Mutating a minibinder against MMP0618

The target is MMP0618, an uncharacterized protein from Methanococcus maripaludis: MRILLKLFVESQNLGKAINALSEGGISGFYLKEYQGMSPDDWKGFLLAEEPEMAIKIVNELSQDTVVINSIVNIECLGKIKELVRKKLENDRYTLVELPVLGMEVNSPE

The starting minibinder has 71 residues: SEEFKRKVREAIDSFLEKLREAGATGYKVEFASKGNEYFVQPYSPIEDPPEEVKKIIRNFHGRIVEIILNR

In the starting model, the binder's second strand pairs with the target strand running from G28 to E33. The binder's second helix lies against a target helix bearing L14, I18, S22 and E23. All structures and outcomes here are computed predictions, and none has been measured. Each step starts from the best design so far, and every mutation is in the binder.

1. Binder E37 hydrogen bonds to target Y30 and forms a salt bridge with K32. Binder H61 hydrogen bonds to target S22 and the S27 backbone, V65 rests on target L14, I18 and F29, and I68 grazes target L31 and E33. What happens to binding with E37F, H61F, V65F and I68V? Predicted binding falls sharply, and the starting design stays. No reliable bound arrangement emerges. Phenylalanine cannot make the side-chain hydrogen bonds of E37 or H61, a plausible cause, though no mutation is tested alone.

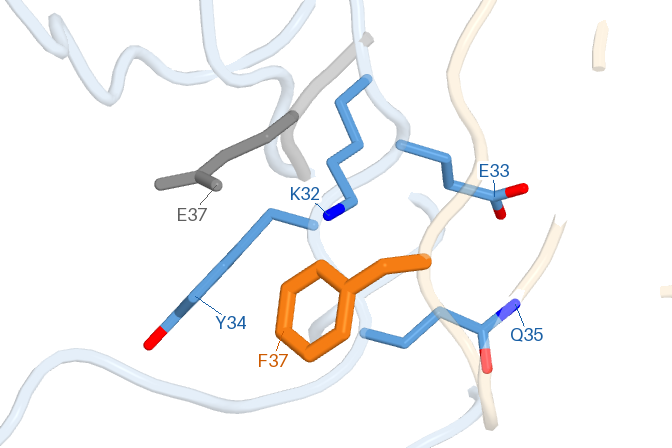
E37F is shown near target K32, E33, Y34 and Q35, with the old binder laid onto the new pose, the old side chain gray, the new one orange and target residues blue. These views use one predicted model apiece and draw its polar contacts as dashes; some don't hold up in repeat predictions, and the text doesn't count them.

2. Binder R58, on the second helix, lies against target S22 and E23. Is binding preserved, improved or reduced following R58Q? It is predicted to be roughly preserved, and the starting design stays. Q58 touches only S22, and a few contacts elsewhere lapse, including binder E37's salt bridge to target K32. Neither that bridge nor the arginine's charge seems essential.

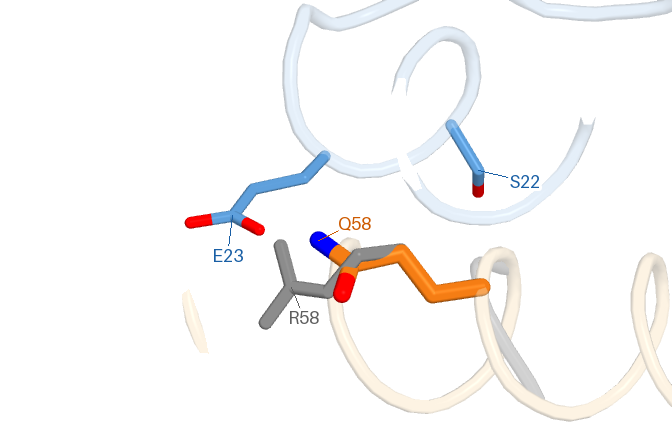
R58Q is shown beside target S22 and E23.

3. Binder P42 touches target S27, R58 touches target S22 and E23, and D48 and G62 make no steady contact. Is binding lost with P42I, D48N, R58Q and G62M? No, predicted binding improves, and all four are carried forward. I42 makes a backbone hydrogen bond with target S27, and M62 reaches target G15, I18 and N19. Q58 keeps the arginine's partners, while N48 has none. Unlike proline, isoleucine has a backbone NH, which may help extend the strand pairing, and methionine may fill space between the helices. The credit cannot be divided.

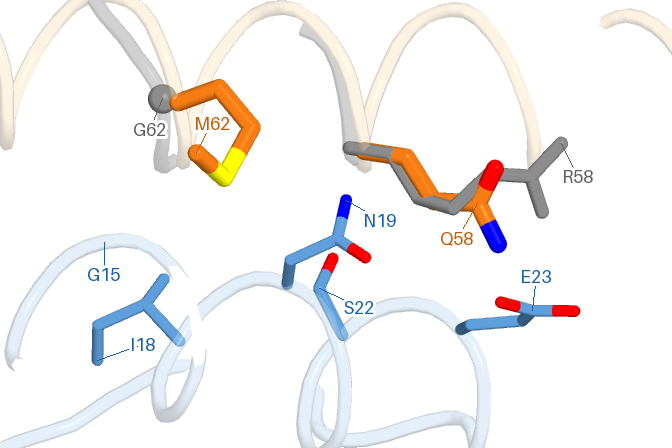
R58Q and G62M are shown with target G15, I18, N19, S22 and E23.

4. Binder M62 now lies across target G15, I18 and N19. If we introduce M62N, what happens to binding? Predicted binding stays about level, and methionine is retained. N62 hydrogen bonds to target N19, and binder E37 regains its salt bridge with target K32. Polar contacts may offset the lost packing, or methionine may have contributed little to the previous gain.

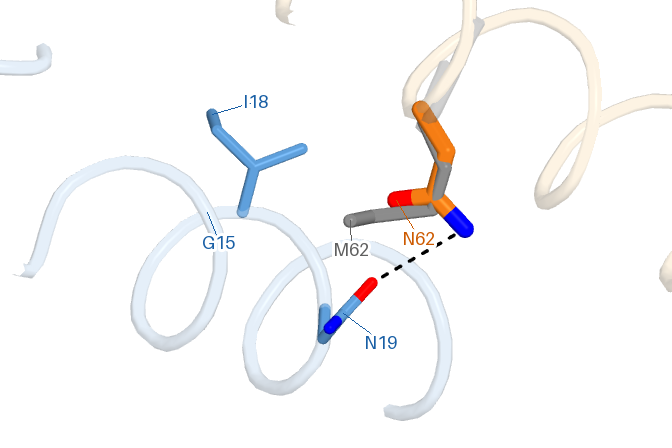
M62N is shown with target G15, I18 and N19.

5. Binder E37 contacts target Y30 and K32, Y38 pairs with target L31, and R71 brushes target E33. Binder H61 sits among target S22, I26, S27 and F29. How does binding fare following E37L, Y38M, H61E and R71H? It is predicted to be greatly reduced, and the mutations are dropped. The binder cannot be placed with confidence. As in step 1, both E37 and H61 are replaced. Leucine cannot hydrogen bond to Y30 through its side chain, and glutamate may be costly to bury near I26 and F29.

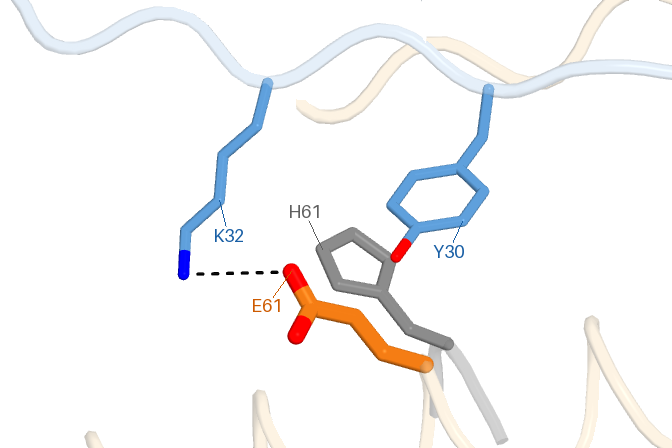
H61E is shown near target Y30 and K32, with the old binder laid onto the new pose.

6. Binder K54, N59 and R63 lie on the second helix without steady target contacts. Is binding lost with K54R, N59D and R63K? No, the model predicts a gain, and this becomes the best design so far. D59 and K63 have no steady partners either, while R54 comes close to target K79, a like charge that would ordinarily repel it. The contacts do not explain the improvement.

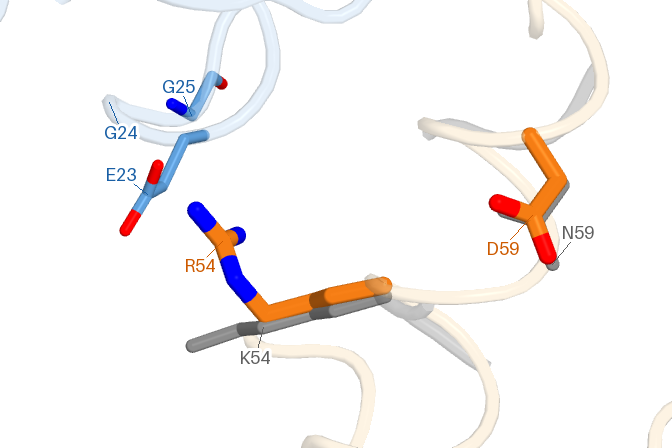
K54R and N59D are shown with target E23, G24 and G25.

7. Binder R9 and L16 are on the first helix, E30 is on the first strand and I56 is on the second helix, none in steady contact with the target. What happens to binding with R9S, L16F, E30P and I56L? Predicted binding decreases, so the set is discarded. The new residues also lack steady contacts, although binder F39 now leans on target Y30. The cost may lie within the binder's fold, since proline often disrupts a strand, but that is an inference.

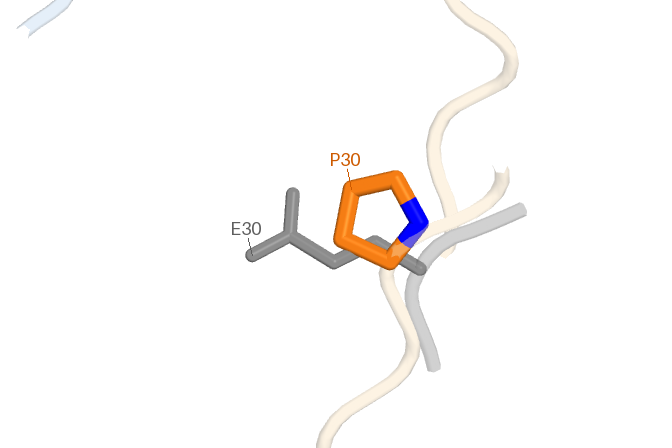
E30P is shown, with no target residue close enough to draw.

8. Binder Y38 shares backbone hydrogen bonding with target L31 and also rests against it. Is binding preserved, improved or reduced following Y38F? It is improved in the prediction, and F38 joins the best design so far. Phenylalanine makes the same contacts, so they do not account for the gain. Only the hydroxyl is removed, which suggests that a wholly nonpolar ring is better suited to lying beside the leucine.

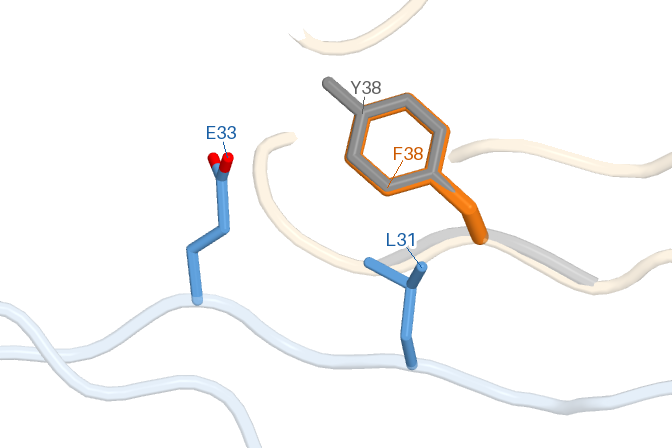
Y38F is shown with target L31 and E33.

9. Binder V40 pairs with and rests on target F29, M62 covers target G15, I18 and N19, and K55 has no steady partner. Is binding lost with V40F, K55E and M62R? Yes, predicted binding declines steeply, and none is kept. F40 retains the F29 contacts and E55 makes none, but R62 touches only N19. Binder E37 loses target Y30 while gaining a salt bridge to K32. The larger ring may crowd the paired strands, and arginine may fit poorly between the helices.

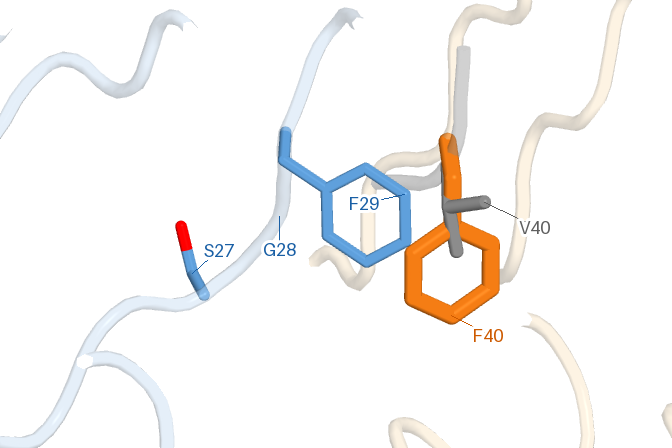
V40F is shown with target S27, G28 and F29.

10. Binder F38 contacts target L31, R54 is near target K79, and K5 and E47 have no steady contacts. Suppose we introduce K5E, F38Y, E47D and R54K: what happens to binding? It is predicted to decrease, and the best design so far stands. Y38 keeps the L31 contacts, while the other new residues have no steady partners. Binder Q58 loses a hydrogen bond it had acquired to target N19, and binder R71 loses its salt bridge to target E33. Reversing step 8 probably contributes, and removing the like-charge pairing brings no net benefit.

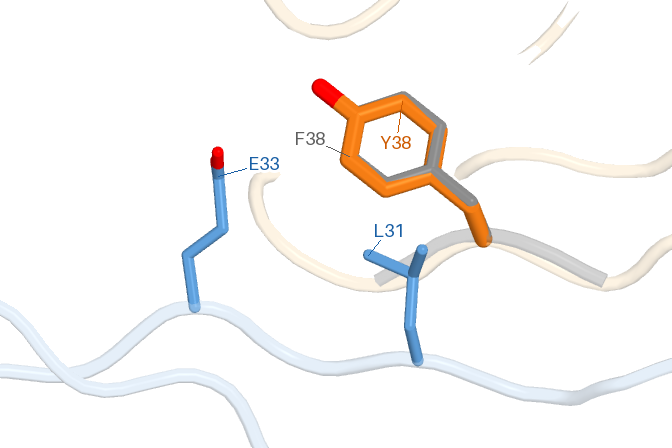
F38Y is shown with target L31 and E33.

11. Binder Q58 hydrogen bonds to target N19 and touches S22 and E23. Binder M62 meets target G15, I18 and N19, and K34 has no steady contact. Is binding preserved, improved or reduced following K34D, Q58A and M62G? Predicted binding is severely reduced, and the mutations are set aside. The model finds no dependable placement. Trimming both helix side chains plausibly removes support against the target helix. Glycine alone is an incomplete explanation, because the starting design docks with G62.

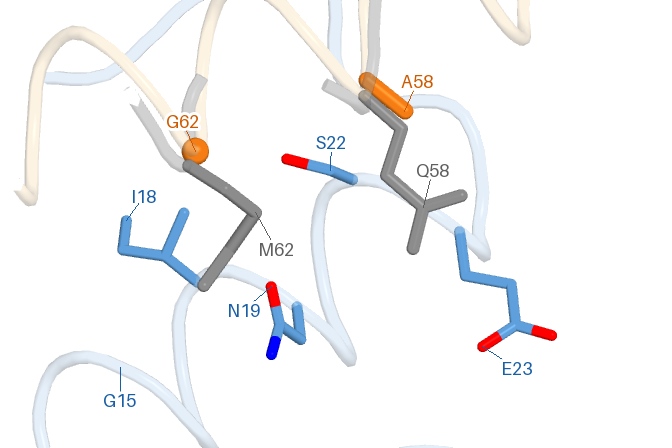
Q58A and M62G are shown with target G15, I18, N19, S22 and E23.

12. Along the binder's second strand, E37 hydrogen bonds to target Y30 and touches K32, F38 pairs with target L31, and I42 pairs with target S27. Is binding lost with E37F, F38W and I42Q? Yes, computed binding drops sharply, and nothing is carried forward. W38 additionally touches target E33, and Q42 adds contacts with S27. F37 still lies against Y30 and K32 but lacks the hydrogen bond, and binder H61 loses its bond to the target S27 backbone. Those losses may outweigh the additions.

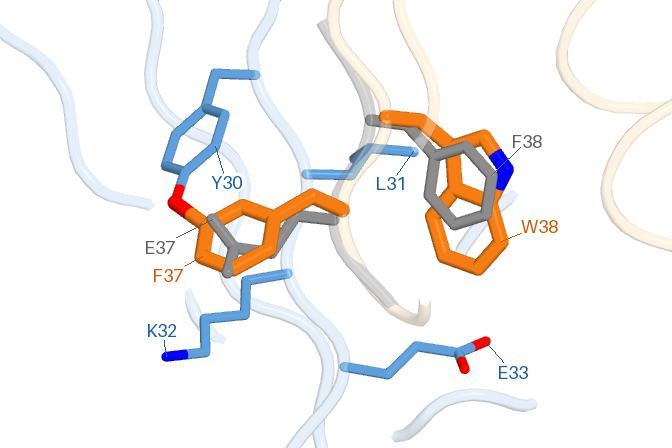
F38W and E37F are shown with target Y30, L31, K32 and E33.

13. Binder Q41 hydrogen bonds to target S27, Q58 contacts target N19, S22 and E23, and M62 rests on target G15, I18 and N19. What happens to binding with Q41N, Q58H and M62T? Predicted binding decreases greatly, leaving the best design so far unchanged. N41 hydrogen bonds to target S27 and the G28 backbone, H58 to target S22, and T62 to target N19. Position 62 gives up its packing, but asparagine did so harmlessly in step 4. Threonine's branched shape, often unfavorable in helices, or either accompanying mutation may be responsible.

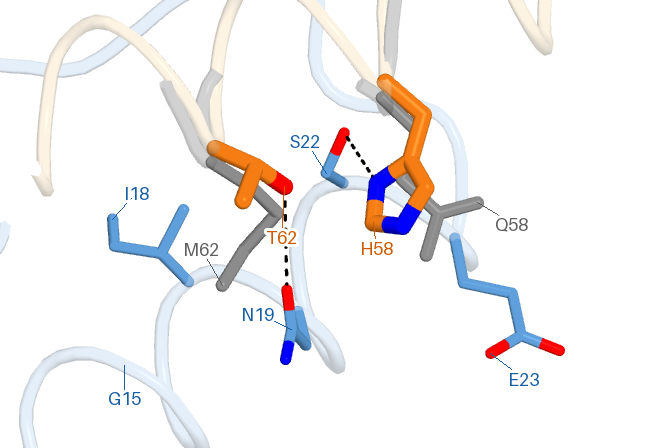
Q58H and M62T are shown with target G15, I18, N19, S22 and E23.

14. Binder A32 has no steady contact, F38 lies on target L31, and Q58 meets target N19, S22 and E23. Is binding preserved, improved or reduced following A32R, F38Y and Q58R? It is reduced in the prediction, and the set is dropped. R32 finds no steady partner, Y38 keeps L31, and R58 keeps S22 and E23 without the N19 hydrogen bond. Binder K28 gains a salt bridge to target E109. Since arginine and glutamine fared alike in step 2, the restored hydroxyl at position 38 is a reasonable suspect.

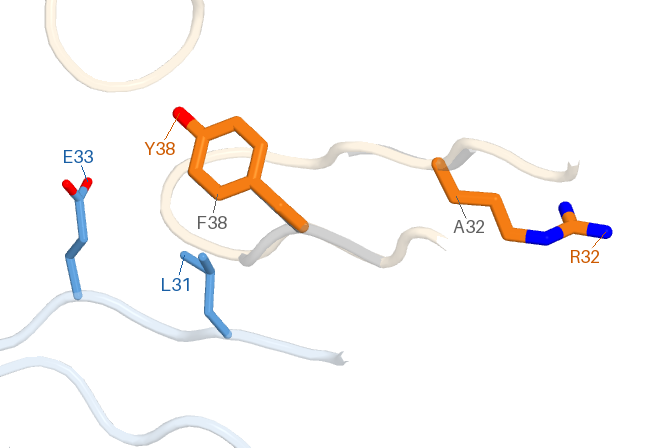
F38Y and A32R are shown with target L31 and E33.

The overall best design comes from step 8 and is predicted to bind far better than the start. It carries Y38F, P42I, D48N, K54R, R58Q, N59D, G62M and R63K: SEEFKRKVREAIDSFLEKLREAGATGYKVEFASKGNEFFVQIYSPIENPPEEVRKIIQDFHMKIVEIILNR

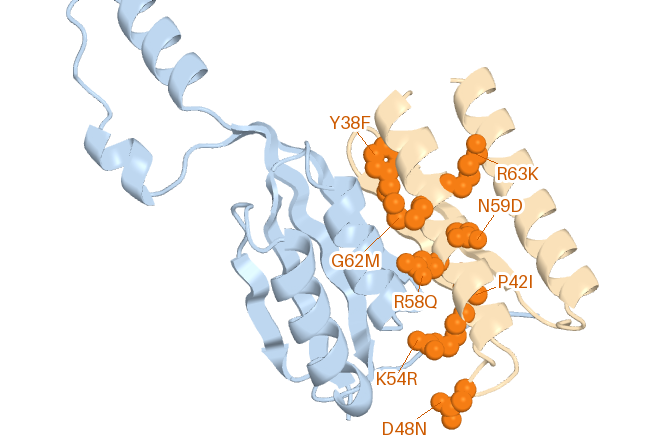
The final complex is shown with the target pale blue, the binder pale orange and side chains that differ from the start as orange spheres.

The predictions favor a binder whose residues 36, 38, 40 and 42 pair through the backbone with target E33, L31, F29 and S27. The clearest side-chain preference is phenylalanine over tyrosine at 38. Evidence from grouped mutations also supports glutamate at 37 to hydrogen bond with target Y30, a compact valine at 40, and isoleucine in place of proline at 42.

On the binder's helix, the favored design has H61 hydrogen bonding to target S22 and S27, and nonpolar V65 and L69 against target L14. Position 58 accepts glutamine or arginine, and 62 accepts methionine or asparagine. R54, D59 and K63 are favored as a group, for unclear reasons. With the caution that these changes came in combinations, the predictions argue against replacing binder E37 or H61, enlarging V40, putting arginine or threonine at 62, trimming 58 and 62 together, or placing proline in the first strand.